# Designing a minibinder against a DUF1697 domain

The most distinctive residue of this site was a leucine in a glycine-rich loop, a hydrophobic side chain with arginines and lysines close by. The target was a DUF1697 domain-containing protein from the Terrabacteria group, and the binder was a 64-residue, three-helix design. Every structure and binding verdict here came from computation, with no experiment behind it.

Target sequence: MPSYAVLLRGVNLGPKRKVPMARLRELLSGMGFDDVRTLLQSGNAVLRASATTPAALAEAIEQALEAEFGMRIGVVVRTGPELDAVIAAHPLADVADNGSRMMALFLSADPDPAALAAFDPVELDPDRVRIGDRVVYQWCPDGVLKAPDIATPMARKWGVTVTGRNWNTVTKLAVMLAD

Starting binder: MTKEYEKALGVYMENGDEEDEDVIKKYEEYKKMTDPKEKLEVLKELVKVYSFELGLDPDEEDFQ

The binder's helices 1 and 3 both met that leucine, the target's Leu13, while an acidic loop after helix 1 reached the target's Ser42, Arg101 and Asn168. Each trial placed several mutations in the template, meaning the best binder so far.

## The helices and their adjoining loops

Trial 1 combined E19W, F52G and G55E, which on this prediction would make binding weaker. In the template, Glu19 hydrogen-bonded to the target's Asn166 and Asn168, Phe52 lay against its Asp149, and the Gly55 backbone bonded to its Arg9. The variant could not be placed reliably. Tryptophan cannot mimic a carboxylate, and glycine removes packing and loosens a helix, so there were several suspects.

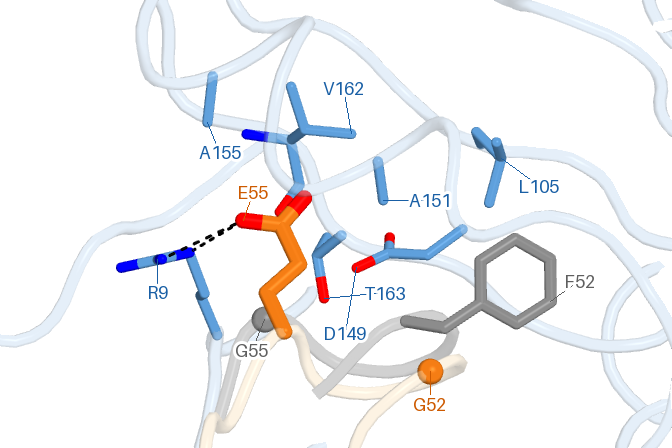
G55E and F52G near the target's Arg9, Asp149 and Thr163, with old side chains gray, new ones orange and target residues blue. The close-ups each come from a single predicted structure, whose polar contacts are dashed; a bond that most other predictions lack is treated as absent in the text.

In trial 2, given Y5H and V11Q, predicted binding dropped. The binder's Tyr5 had covered the target's Leu13, Gly14 and Pro15, and its Val11 had rested on the target's Gln41. No dependable complex emerged, perhaps because more polar side chains made helix 1 a poorer packing surface.

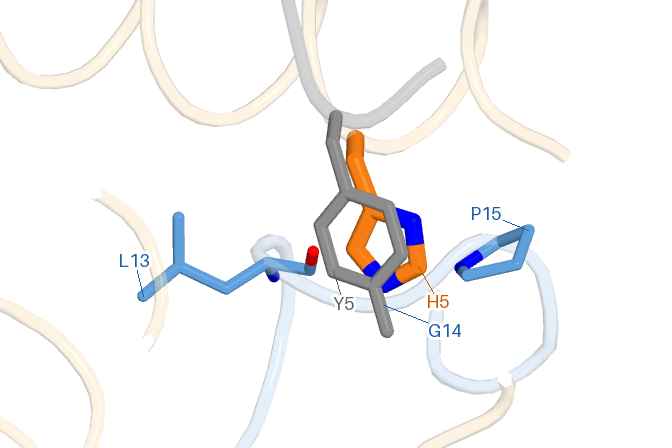
Y5H beside the target's Leu13, Gly14 and Pro15.

Against the template, trial 3's E45L, F52V and G55Y likely lost on predicted binding. The binder's Glu45 had only grazed the target's Leu145, which made the other mutations more obvious suspects. Valine offers the target's Asp149 less surface than phenylalanine, and tyrosine may not tolerate the backbone shape glycine adopted just past helix 3. The pose was too uncertain to check either idea.

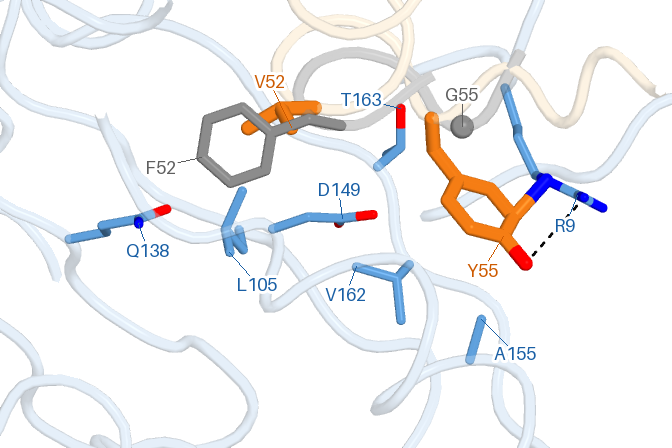
G55Y and F52V with the target's Arg9, Asp149 and Thr163.

Trial 4 introduced D20E, L46H and S51Y, which would make modelled binding much weaker. The binder's Leu46 and Ser51 had hardly met the target, but Asp20 had formed a salt bridge with the target's Arg101 and a hydrogen bond to its Val144 backbone. Glutamate's extra methylene could have spoiled that geometry, though the helix 3 mutations might also have disturbed the fold. No trustworthy pose remained.

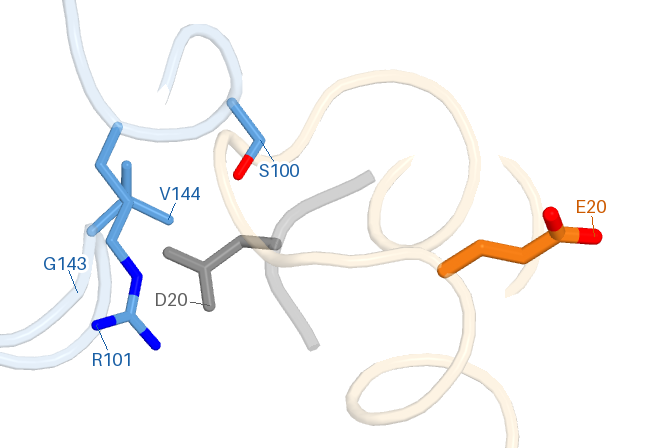
D20E laid onto the earlier design's pose, by the target's Arg101, Gly143 and Val144.

With A8T, V49K and Y50L in trial 5, predicted binding fell. The binder's Ala8 and Tyr50 had both touched the target's Leu13, and Val49 had sat against its Val144 and Leu145. The binding mode became unclear. Reshaping the cover over Leu13 while putting a charge beside a hydrophobic patch plausibly hurt on both fronts.

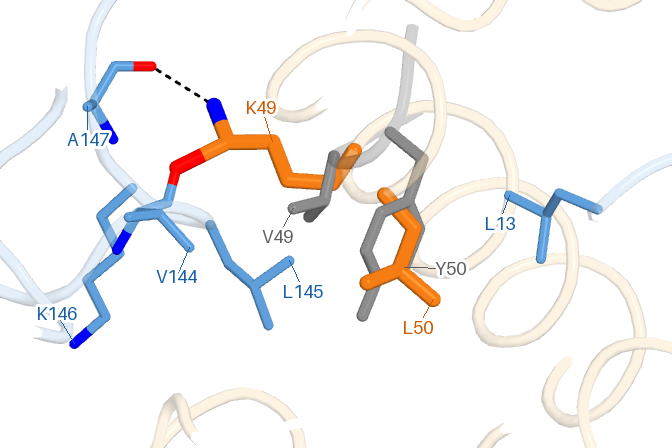
V49K and Y50L near the target's Leu13, Val144 and Leu145.

Trial 6, with Y12N, E19L and K26I, likely lost to the template by a wide margin in predicted binding. The binder's Tyr12 had hydrogen-bonded to the target's Val11 backbone and lain across its Asn12, Leu13, Gln41 and Ser42, while Lys26 had leaned on its Leu145. Asparagine is too small to replace that ring, and leucine cannot make Glu19's side-chain hydrogen bonds. Either could have mattered, but the complex was too ill-defined to tell.

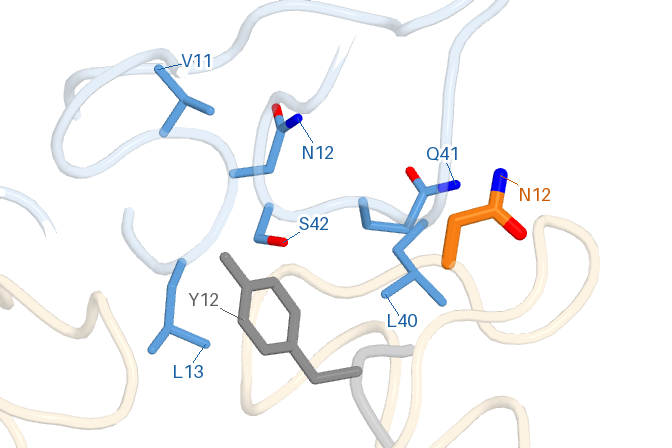
Y12N laid onto the earlier design's pose, among the target's Val11, Leu13, Gln41 and Ser42.

## The acidic loop and the end of helix 3

Trial 7 paired N15D with F52I, which on this prediction would make binding stronger. The binder's Ile52 kept phenylalanine's contact with the target's Asp149, while Asp15 only brushed the Gln41 that asparagine had rested on. The neighboring binder loop shifted: Asp17 left Gln41 for a salt bridge with the target's Lys172, and the Glu18 backbone bonded to its Asn168. That rearrangement may have helped, though neither mutation was tested alone. Both went into the template.

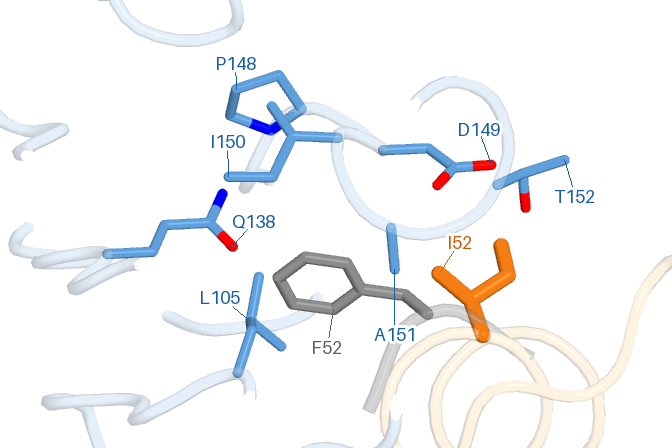
F52I near the target's Leu105, Asp149 and Thr152.

Given D17N, E18K and D20E in trial 8, predicted binding dropped sharply, and no credible pose was found. Neutralizing the binder's Asp17 removed the charge paired with the target's Lys172, and lengthening Asp20 again altered the partner of its Arg101. Glu18 had bonded through its backbone, but reversing its charge made the loop less acidic still, probably a poor match for these basic residues.

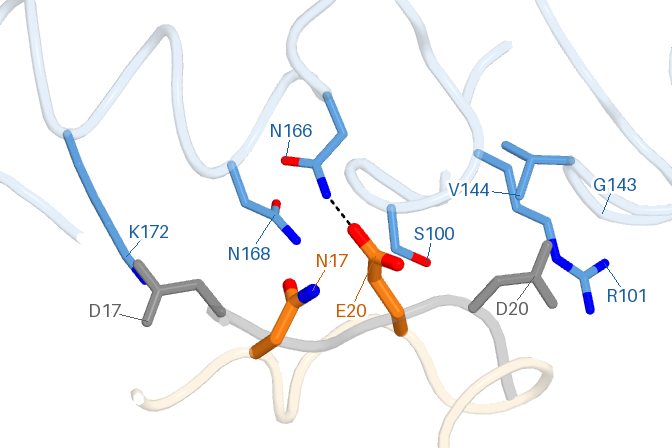
D20E and D17N with the target's Arg101, Val144, Asn168 and Lys172.

Against the template, trial 9's E18I, E53M and L54F likely won on predicted binding, and by a lot. The binder's Met53 retained glutamate's contact with the target's Met103 and its backbone bond to Gly164, and also reached Val144. An uncharged, flexible side chain plausibly suited those hydrophobic neighbors better. Phe54 gave up a backbone bond to the target's Gly10, kept the one to Thr163, and settled against Leu13 and Ser42.

The binder's Ile18 lost the bond to the target's Asn168 and had no lasting partner. Asp17 moved back from the target's Lys172 to Gln41, which Asp15 now hydrogen-bonded as well. Better packing at 53 and 54 was the likeliest explanation, though the credit could not be divided. All three mutations were carried forward.

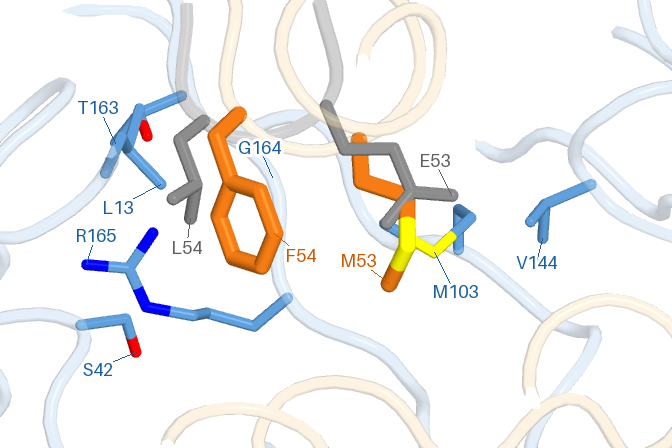
L54F and E53M among the target's Leu13, Ser42, Met103 and Val144.

Trial 10 tested V49R and L56E, which would leave modelled binding much weaker. The new contacts looked attractive. Where Val49 now barely reached the target, Arg49 bonded to the backbone of its Val144, Leu145 and Ala147, and Glu56 formed salt bridges with its Arg9 and Arg17. However, the binder's Leu56 had covered the target's Leu13, and that contact disappeared along with Tyr50's hold on the same residue. The polar gains apparently did not repay the lost packing and the cost of stripping water from charged groups.

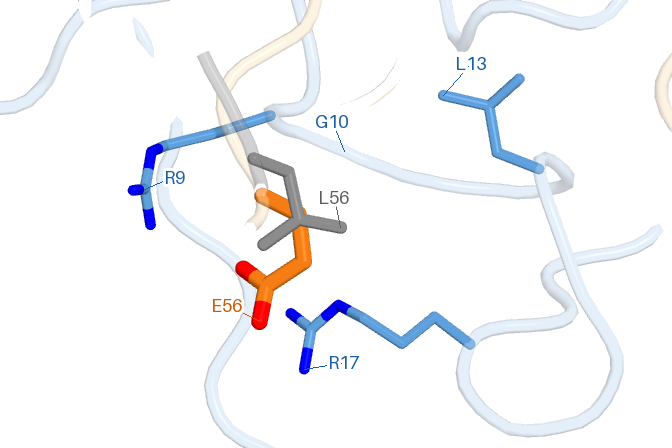
L56E with the target's Arg9, Gly10, Leu13 and Arg17.

## Helix 1 and the loop that follows it

In trial 11, given Y12L and E60K, predicted binding stayed about level, and the template was kept. The binder's Leu12 lost tyrosine's hydrogen bond and wider reach but still touched the target's Leu13, which may have been the contact that counted. Position 60 went from having no stable partner to skimming the target's Lys16.

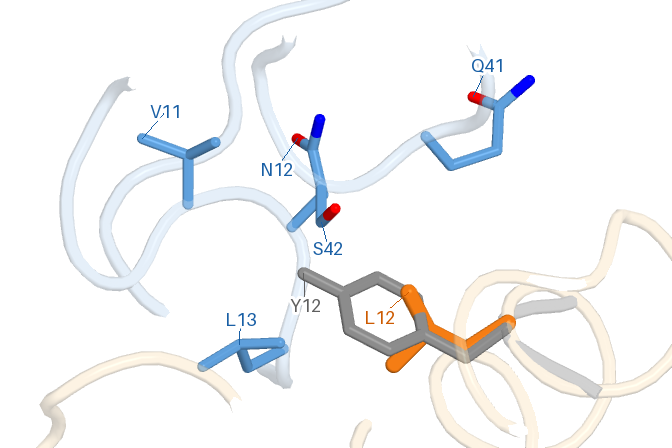
Y12L beside the target's Val11, Asn12, Leu13 and Gln41.

Trial 12's D20S and E45Y likely fell far behind the template on predicted binding, with no settled pose. The binder's Glu45 had been marginal, whereas serine at 20 could not form a salt bridge with the target's Arg101. Together with the glutamate trials, this suggested that both the charge and the length of Asp20 mattered, although it was never mutated alone.

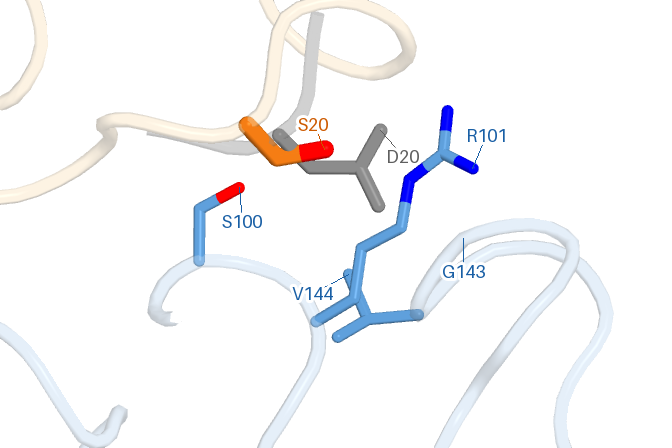
D20S by the target's Ser100, Arg101 and Val144.

Trial 13 combined Y12L, D17S and E21P, which on this prediction would make binding little different, so none was adopted. This time the binder's Leu12 touched the target's Gln41 and Ser42 as well as Leu13. Ser17 kept only a hydrogen bond to Ser42 from aspartate's network, while Asp15 picked up the target's Leu40 and Gln41 backbone, possibly compensating. Pro21 was as peripheral as the glutamate it replaced.

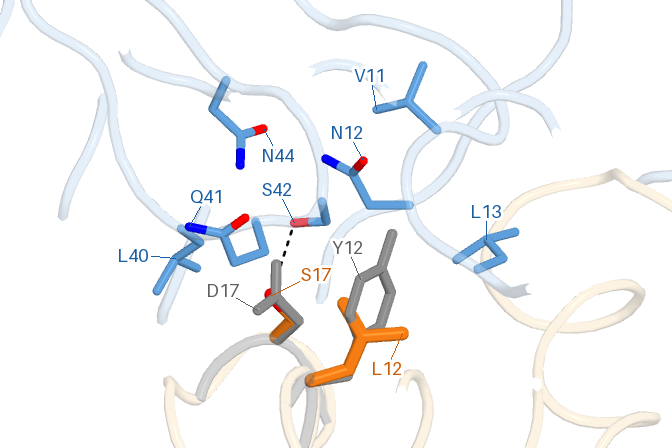
Y12L and D17S near the target's Leu13, Leu40, Gln41 and Ser42.

## Helix contacts around the target's Pro15 and Leu145

With E4K and V23R in trial 14, predicted binding dropped steeply, and the binder's placement was uncertain. Its Glu4 had rested on the target's Pro15 and paired with Lys18, so lysine would have turned attraction into repulsion. Its Val23 had nestled against the target's Leu145, an unpromising spot for a long, charged arginine. Either could have been responsible.

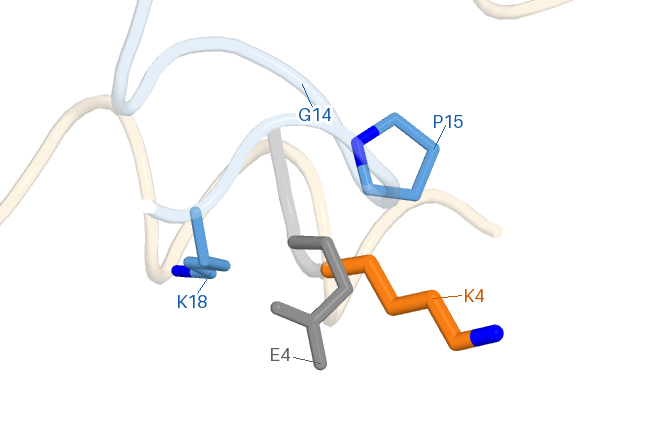
E4K beside the target's Gly14, Pro15 and Lys18.

Against the template, trial 15's D17S, V49R and L56E likely lost heavily on predicted binding. The binder's Ser17 again held the target's Ser42, Arg49 bonded to its Val144 and Ala147 backbone, and Glu56 paired with its Arg17 while leaving Leu13. Since D17S had been tolerated in trial 13, suspicion fell on the pair shared with trial 10.

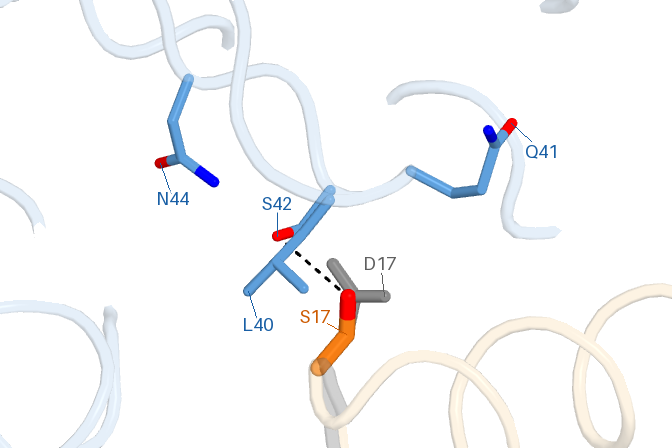
D17S with the target's Leu40, Gln41, Ser42 and Asn44.

Trial 16 introduced D15G, K26I and M53I, which would make modelled binding weaker. The binder's Gly15 lost aspartate's hydrogen bond to the target's Gln41, and position 26 stayed at the fringe of its Leu145. Ile53 preserved methionine's contacts, although Ile52 slipped off the target's Leu145. The missing bond or glycine's flexibility may have contributed, but the contacts gave no clear answer.

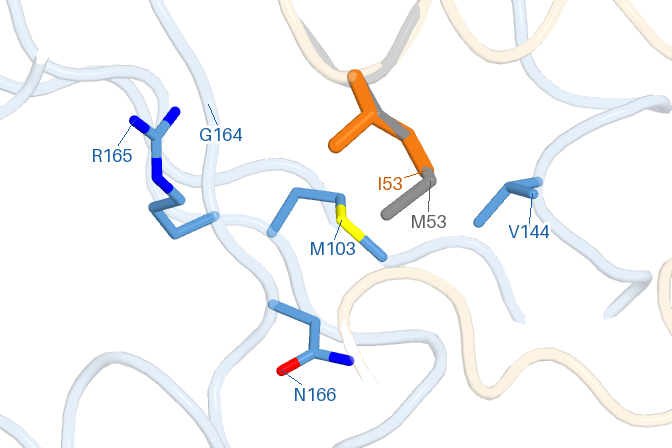
M53I among the target's Met103, Val144 and Gly164.

## The interface as a whole

The best design was the one from trial 9, carrying N15D, E18I, F52I, E53M and L54F. Its interface was modelled with confidence, and its predicted binding was far better than the starting binder's.

Final binder: MTKEYEKALGVYMEDGDIEDEDVIKKYEEYKKMTDPKEKLEVLKELVKVYSIMFGLDPDEEDFQ

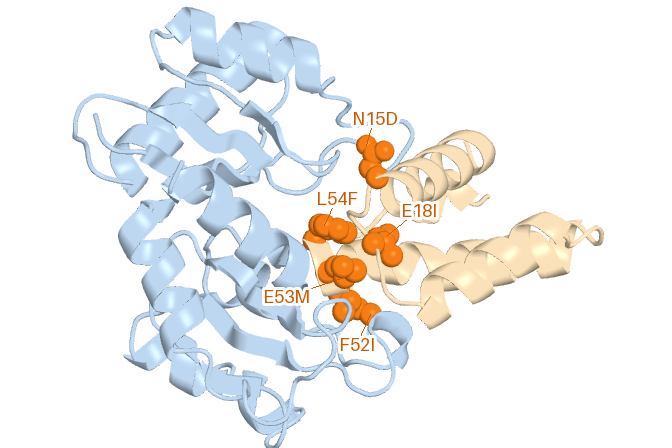
The final complex, with the target pale blue, the binder pale orange and side chains that differ from the start as orange spheres.

The predictions favored hydrophobic cover over the target's Leu13, supplied by the binder's Ala8, Tyr12, Tyr50, Phe54 and Leu56, with leucine also acceptable at 12. They likewise favored nonpolar side chains against the target's Met103, Val144 and Leu145, from the binder's Val23, Ile52 and Met53. Backbone bonds from binder residues 53 to 55 tied that stretch to the target's Gly164, Thr163 and Arg9.

Around this core, the preferred designs kept well-placed acids: the binder's Asp20 at the target's Arg101, Glu4 at its Lys18, and Glu19 at its Asn166 and Asn168. The binder's Asp15 bonded to the target's Gln41, and position 17 could reach its Ser42 with aspartate or serine.

With the caveat that mutations always came in groups, the predictions argued against replacing those acids at binder positions 4, 19 and 20, adding a side chain at Gly55, shrinking 52 to valine or glycine, or putting charges at 23, 49 and 56. Above all, they did not reward new salt bridges gained by uncovering the target's Leu13.